A binder for this site has two chemical needs to reconcile. The target's β-strands offer backbone groups that need hydrogen-bond partners in place of water, while the side chains around them range from greasy aromatic rings to polar amides and hydroxyls. The target is a putative auto-transporter adhesin head GIN domain-containing protein from Vibrionaceae, and the binder is a 63-residue minibinder. All structures and effects described here come from computation, not from experiment.

Target sequence: MKEGFIFEFVNGSINTLTFNGKQNAYITELDAKYFHLAINGFGQSLLSGHVEHFIVSLNGAAQVEASSLESQSGKINVSGSGLVKINVVSELDAKVNGSGRIEYLAKPNSLETHVNDSGSISLSQ

Starting binder: PRYEPLIDAEDGTVILRPDPDAPPDARAPRERVFEPGEVPGLEPNVPADVVVRGDGRVTIRPA

Structure prediction before any mutation:
């Protein structure tokens, strides 16, 4: 028997989604101008679709797999030891505080990076 | 109307806040809080699976 509790946001969209604790998230078929994913904790998030502006705020050790989410611009902040994998075409602003990592699928037209500790921001192999 | 969901697997809560950037509307939904025990499959300190579709459907269940 399949279990689950369903929220349906009729005639609306979700522009910001916040997770606390440990969750596995499957966020599919995004088609939006703006999407902000905030994660405070652990777990894996998989994202797919298209957005103009993708914002990630990751505080903890979670993993965000967004290589199948085509984003025009991205602003990615990782604090802690988490991992974010992204596909940003035009502008990427990426920041790591701690030992986490941000991996981009291909070189964007414009790239700004800042690493405050032992983490890294790099092109995925 | 748009919501900013907070899904908390540590506390077992869900908070739905109206998007603060949306235009004011007398019919705008108010904050809705789901307490521990009100969301089947979201229990304190139990990992959860959350499926979010672009059409606005969100499903929460235990991992």
């Amino acid at each position: 028997m399949k279990e689950g509790f369903i929220f349906e946001f009729v005639n609306g969209s979700i522009n910001t989604l916040t997770f606390n604790g440990k969750q596995n998230a499957y966020i599919t078929e995004l088609d939006a101008k703006y999407f902000h994913l905030a994660i405070n904790g652990f777990g894996q998030s998989l994202l797919s679709g298209h957005v103009e502006h993708f914002i990630v705020s990751l505080n903890g050790a979670a993993q965000v797999e967004a290589s199948s989410l085509e984003s025009q611009s991205g602003k990615i902040n990782v604090s802690g030891s988490g991992l974010v994998k992204i596909n940003v075409v035009s502008e990427l602003d990426a920041k790591v505080n701690g030992s986490g990592r941000i991996e981009y699928l291909a070189k964007p037209n414009s790239l700004e990076t800042h690493v405050n500790d032992s983490g890294s921001i790099s092109l995925s192999q | 109307p748009r919501y900013e969901p907070l899904i908390d697997a540590e506390d077992g809560t869900v908070i739905l806040r109206p998007d603060p950037d949306a235009p004011p509307d007398a019919r705008a939904p108010r904050e809705r809080v789901f307490e521990p025990g009100e969301v089947p499959g979201l229990e304190p300190n139990v990992p959860a699976d959350v499926v979010v579709r672009g059409d606005g459907r969100v499903t929460i269940r235990p991992a």

Each design makes one change to the template, meaning the best binder so far, and is compared with it.

Is the binder improved by changing arginine 2 to glutamate? It appears not; predicted binding is far worse. Arg2, in the binder's first strand, packs against the target's Asn15, whereas the glutamate design has no reliable pose. Shortening the side chain and reversing its charge may both matter, but one packing contact hardly explains so large a loss.

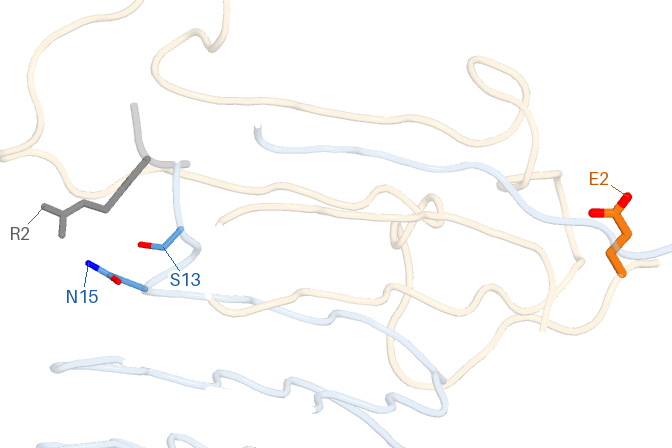
Arginine 2 to glutamate, overlaid on the earlier pose near Ser13 and Asn15, with the old side chain gray, the new one orange and target residues blue. Throughout, dashed lines are the polar contacts of just the one model drawn; the text counts only contacts that most of the models share.

What does changing alanine 9 to glutamate do to binding? It weakens it, according to the model. Ala9, in the loop after the first strand, makes a backbone hydrogen bond with the target's Asn20 and packs on its Gln23. Glutamate keeps neither contact and only grazes target residues Asn20 and Gly21. A long, charged side chain may fit this turn poorly.

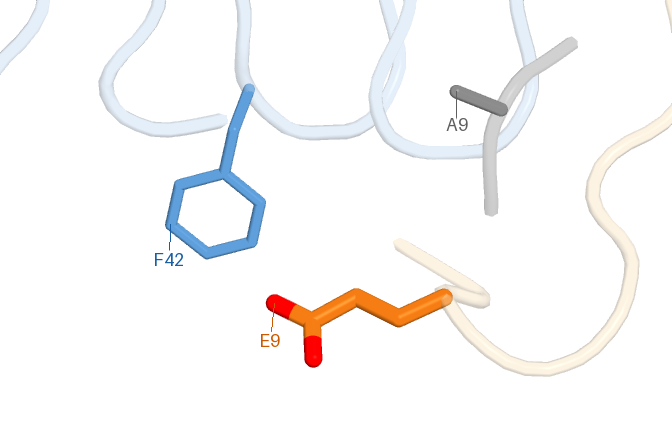
Alanine 9 to glutamate near the target's Phe42, with the old binder overlaid on the new pose.

What is changing tyrosine 3 to asparagine likely to do to binding? Likely diminish it. Tyr3 rests against the target's Phe9, while the small, polar asparagine finds no lasting partner. The pose shifts: binder residues Gly12 and Thr13 form backbone bonds with the target's Asn20, but the first strand loses packing on target residues Ile14, Asn15 and Thr16. The ring probably helps hold that strand in position.

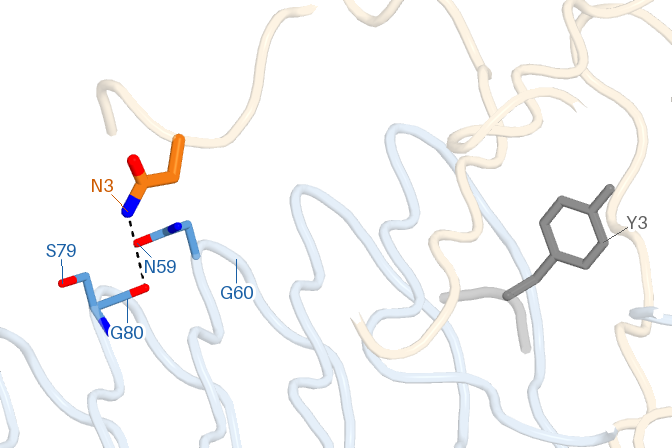
Tyrosine 3 to asparagine, with the old binder overlaid on the new pose and the target's Asn59, Gly60, Ser79 and Gly80 shown.

Is binding preserved, improved or reduced after changing aspartate 49 to valine? It is predicted to be greatly reduced. Asp49, in the fourth strand, hydrogen-bonds to the target's Asn24 and packs on its Tyr26. With valine, the model cannot place the binder with confidence. Valine generally suits strands, but its side chain cannot hydrogen-bond, which may be the cost here.

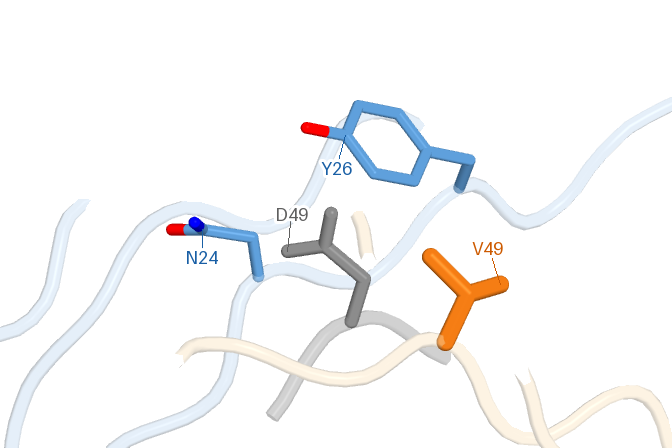
Aspartate 49 to valine, overlaid on the earlier pose beside the target's Asn24 and Tyr26.

Does changing alanine 48 to histidine enhance affinity, reduce it or leave it alone? It sharply reduces predicted affinity. Ala48 begins the fourth strand, pairing its backbone with the target's Lys22 and Asn24. The histidine design settles into no dependable pose, perhaps because the ring is too bulky where the backbones come so close.

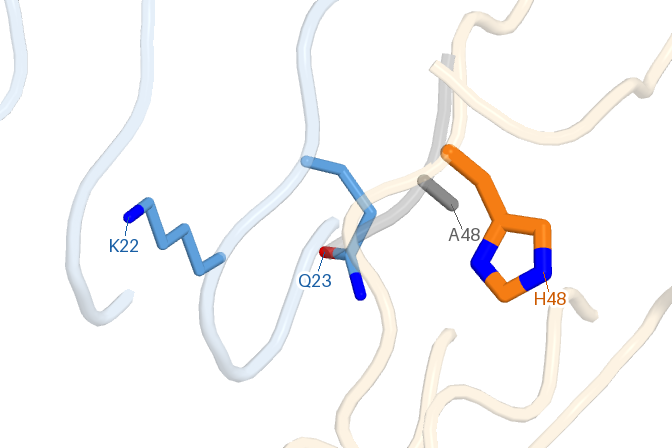
Alanine 48 to histidine beside the target's Lys22 and Gln23.

Is the binder improved by changing proline 5 to leucine? It appears so; predicted binding is stronger. Pro5, in the first strand, packs on target residues Phe9, Ile14 and Leu17 and makes a backbone bond with Thr18. Leucine gives up Phe9, keeps the rest and adds a backbone bond with the target's Thr16. Unlike proline, leucine has a backbone NH to donate, which plausibly lets the strand pairing extend.

Consistent with that, binder residues Pro1 and Tyr3 now pair with the target's Ser13. These gains seem to outweigh some lost contacts with the target's Phe7 and Phe9. The Leu5 design becomes the template.

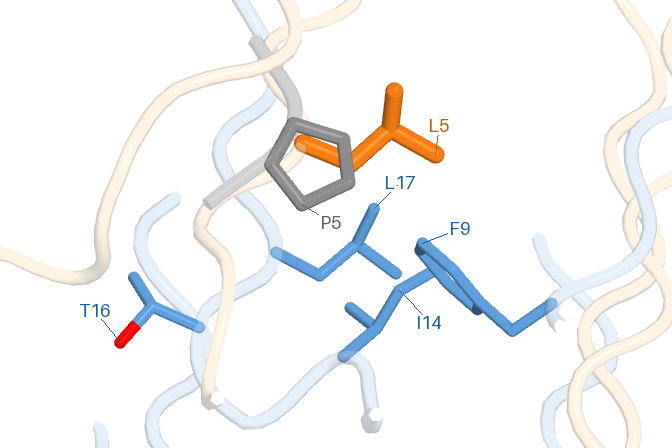
Proline 5 to leucine among the target's Phe9, Ile14, Thr16 and Leu17.

What does changing valine 39 to glutamate do to binding? It weakens computed binding severely. Val39 sits in a loop and packs on the target's Phe5. Glutamate still touches that ring, but the binder's Phe34 and Ile60 no longer pack on it. A carboxylate probably disturbs this hydrophobic cluster, so keeping a contact need not mean keeping its benefit.

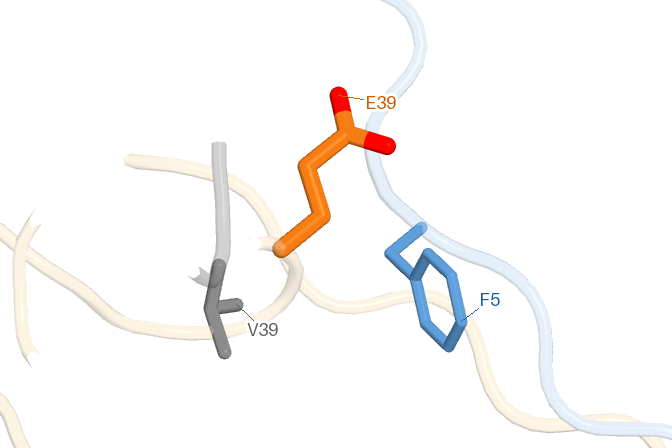
Valine 39 to glutamate against the target's Phe5.

What is changing alanine 9 to aspartate likely to do to binding? Likely lessen it. Aspartate retains alanine's backbone bond with the target's Asn20, packs on target residues Gly21 and Lys22, and hydrogen-bonds to Gln23 and the Lys22 backbone. However, the binder's Asp8 loses its bond to Asn20, and its Pro40 and Ile60 lose contacts with the target's Phe5. The local gains may come at the expense of the wider fit.

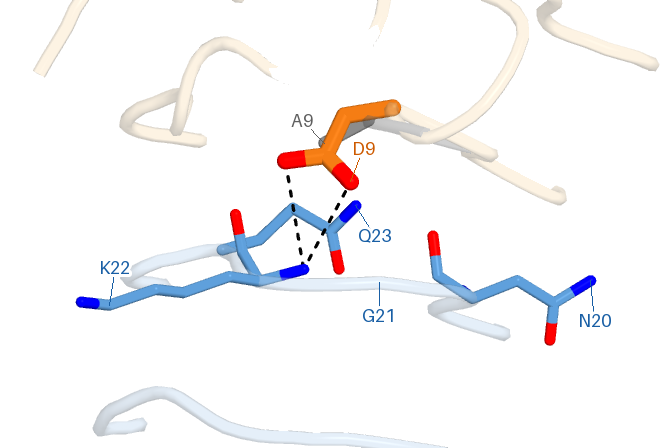
Alanine 9 to aspartate beside the target's Asn20, Gly21, Lys22 and Gln23.

Is binding preserved, improved or reduced after changing valine 58 to methionine? It is much reduced in the prediction. Val58, in the fifth strand, both packs on the target's Phe7 and pairs with its backbone. Methionine keeps the packing but loses the hydrogen bond. Compact, β-branched valine favors strand geometry, and the longer, flexible methionine may loosen the pairing.

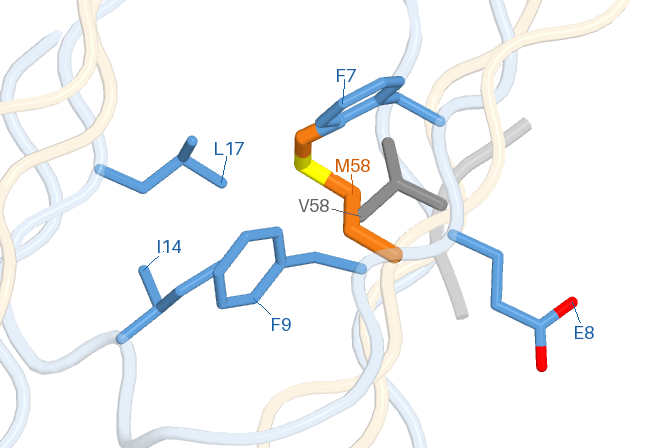
Valine 58 to methionine near the target's Phe7, Glu8, Phe9, Ile14 and Leu17.

Does changing aspartate 8 to glutamine raise affinity, lower it or make no difference? It is expected to lower it. Both residues, at the end of the first strand, pack on and hydrogen-bond to the target's Asn20. Nearby, the binder's Glu10 leaves the target's Gly21 as Ala9 moves onto it. Aspartate's shorter reach or its charge may suit this spot better, though the direct contacts do not explain the drop.

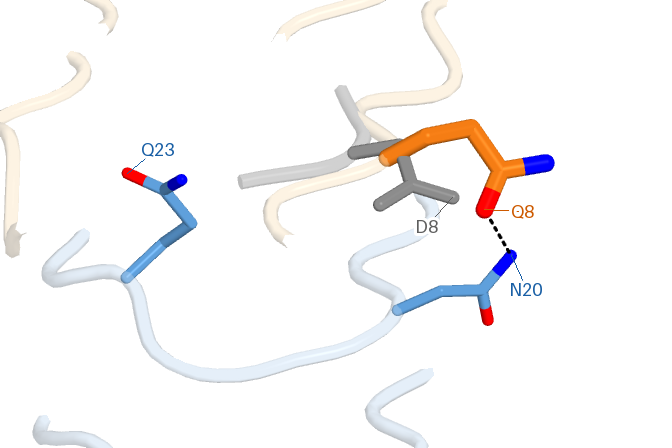
Aspartate 8 to glutamine near the target's Asn20 and Gln23.

Is the binder improved by changing alanine 9 to tyrosine? It appears not; modelled binding worsens. Tyrosine keeps the backbone bond with the target's Asn20 and extends the packing from Gln23 to the target's Gly21 and Lys22. Yet the binder's Asp8 again loses its hydrogen bond to Asn20. Covering more surface does not help, possibly because the ring crowds the turn.

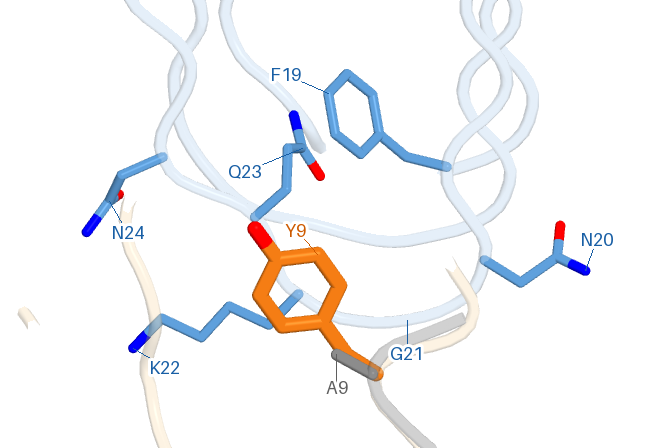
Alanine 9 to tyrosine alongside target residues Phe19 through Asn24.

What does changing alanine 9 to histidine do to binding? It is predicted to weaken it greatly. Histidine holds the backbone bond with the target's Asn20, packs on target residues Lys22 and Gln23, and hydrogen-bonds to the Lys22 backbone. Elsewhere, the binder's Ala48 loses its bond with Lys22, and contacts with the target's Phe5 thin out. Acidic and aromatic replacements all trail alanine, suggesting that small size matters, although the contacts leave histidine's larger penalty unexplained.

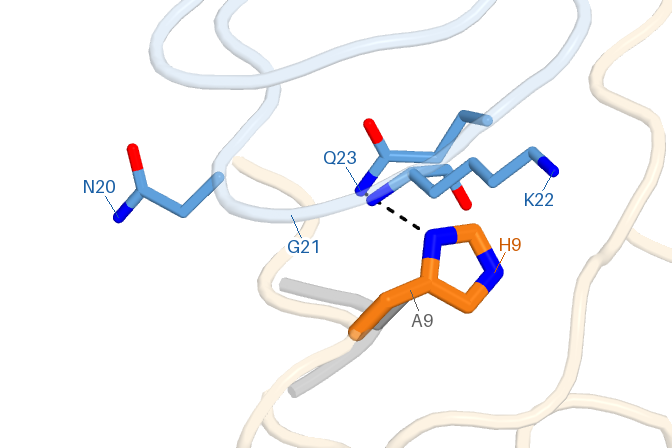
Alanine 9 to histidine beside the target's Asn20, Gly21, Lys22 and Gln23.

What is changing alanine 48 to proline likely to do to binding? Likely enhance it. Proline keeps alanine's backbone bond with the target's Asn24 and adds packing on its Gln23. Having no backbone NH, it gives up the bond with the target's Lys22, and the binder's Pro40 also loses its backbone bond with the target's Phe5. The compact ring may more than compensate by stiffening the entry to the fourth strand, whereas at position 5 proline seemed to interrupt a strand. This design, with Leu5 and Pro48, becomes the template.

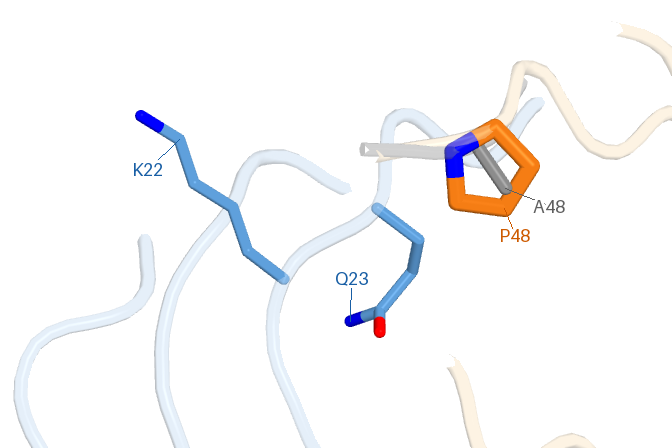
Alanine 48 to proline beside the target's Lys22 and Gln23.

Is binding preserved, improved or reduced after changing proline 1 to methionine? It is preserved, as far as the model can tell. Both residues make a backbone bond with the target's Ser13, and methionine trades proline's packing on the target's Asn11 for a backbone bond to it. At the tip of the chain, this looks like an even exchange. The template keeps Pro1.

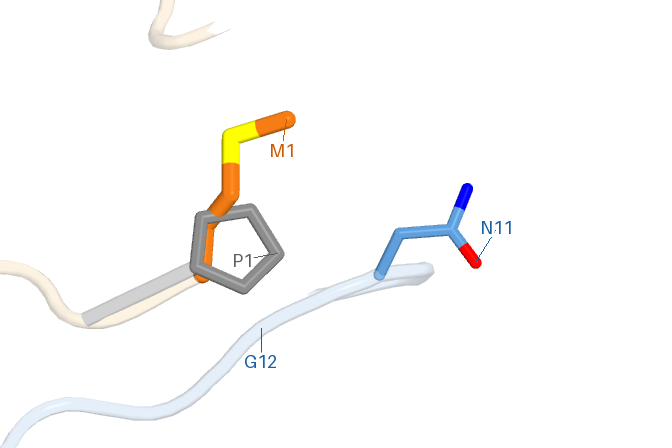
Proline 1 to methionine near the target's Asn11 and Gly12.

Does changing glutamate 10 to aspartate enhance affinity, reduce it or leave it alone? It leaves predicted affinity about the same. Glu10, in a loop, packs on the target's Gly21, while the shorter aspartate merely brushes target residues Asn20 to Lys22. The charge is conserved and the lost packing seems to matter little. The template keeps Glu10.

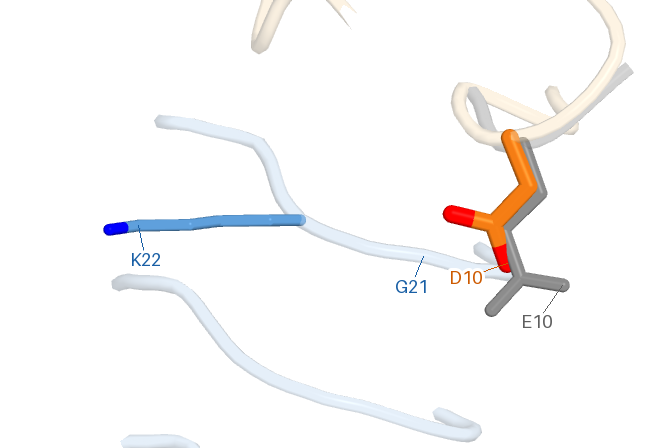
Glutamate 10 to aspartate near the target's Gly21 and Lys22.

Is the binder improved by changing proline 48 to phenylalanine? It appears not; computed binding falls steeply. Phenylalanine still packs on the target's Gln23 but loses the backbone bond with its Asn24, and the binder's Pro47 comes away from the target's Lys22. As with histidine, a bulky ring may push the backbones apart.

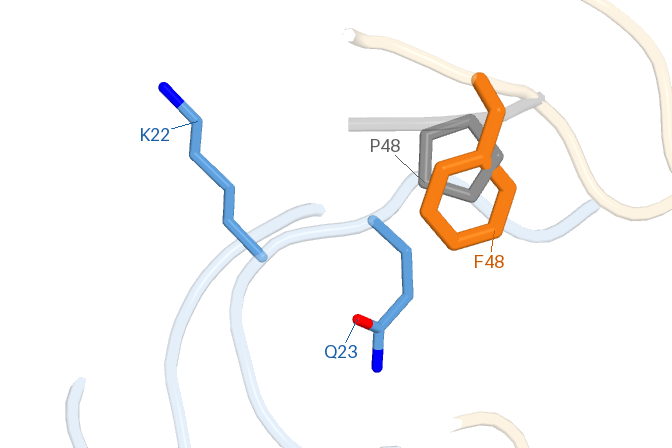
Proline 48 to phenylalanine beside the target's Lys22 and Gln23.

What does changing proline 48 to lysine do to binding? It weakens predicted binding drastically. Lysine keeps both of proline's contacts and even restores the backbone bond with the target's Lys22, so its own contacts do not explain the result. Farther off, the binder's Pro40 and Val52 lose packing on the target's Phe5 and Leu17, respectively. Together, the variants suggest that position 48 needs a compact residue, with rigidity an added benefit.

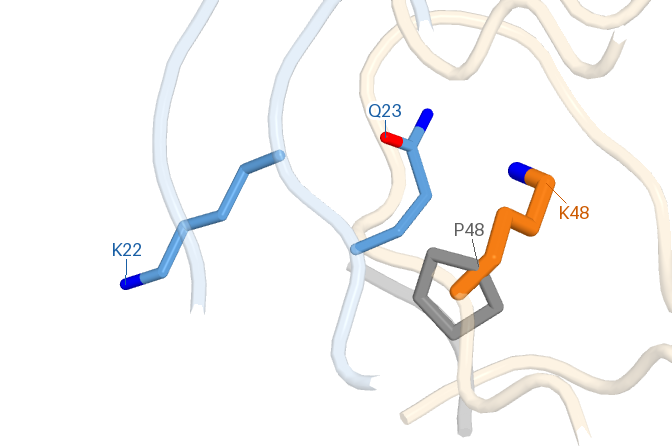
Proline 48 to lysine beside the target's Lys22 and Gln23.

The best design carries proline 5 to leucine and alanine 48 to proline. Its interface is modelled with confidence, and it is predicted to bind far better than the starting binder.

Final binder: PRYELLIDAEDGTVILRPDPDAPPDARAPRERVFEPGEVPGLEPNVPPDVVVRGDGRVTIRPA

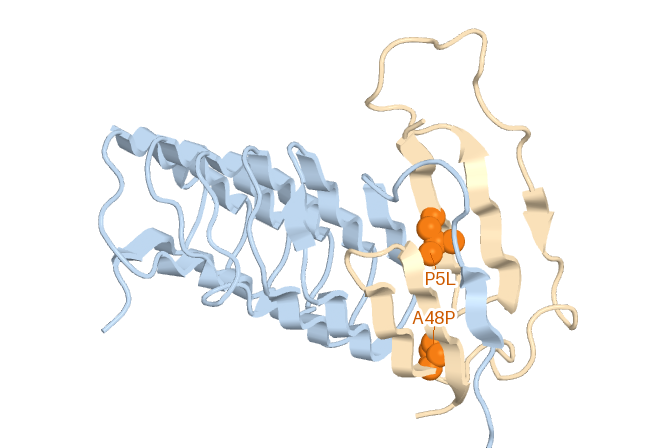
The final complex, with the target pale blue, the binder pale orange and the side chains that differ from the start shown as orange spheres.

For this target, the predictions favor strand pairing backed by hydrophobic packing. The binder's first strand follows target residues Ser13 to Asn20, its fourth follows Asn24 to Thr28, and its fifth follows Phe5 to Phe9. On the binder, they favor an aromatic ring at position 3 against the target's Phe9, and a hydrophobic residue with a backbone NH at 5 against the target's Ile14 and Leu17. Valines at 39 and 58 suit the target's Phe5 and Phe7. Aspartates at 8 and 49 suit the target's Asn20 and Asn24, and arginine is preferred to glutamate at 2.

Near the target's Gly21 to Gln23, the predictions favor compact residues: alanine at binder position 9 and proline at 48. Positions 1 and 10 tolerate the changes tried. The things to avoid are larger side chains at 9 and 48, proline at 5, a negative charge against the target's Phe5, a long flexible side chain at 58, and the loss of the polar partner at 49.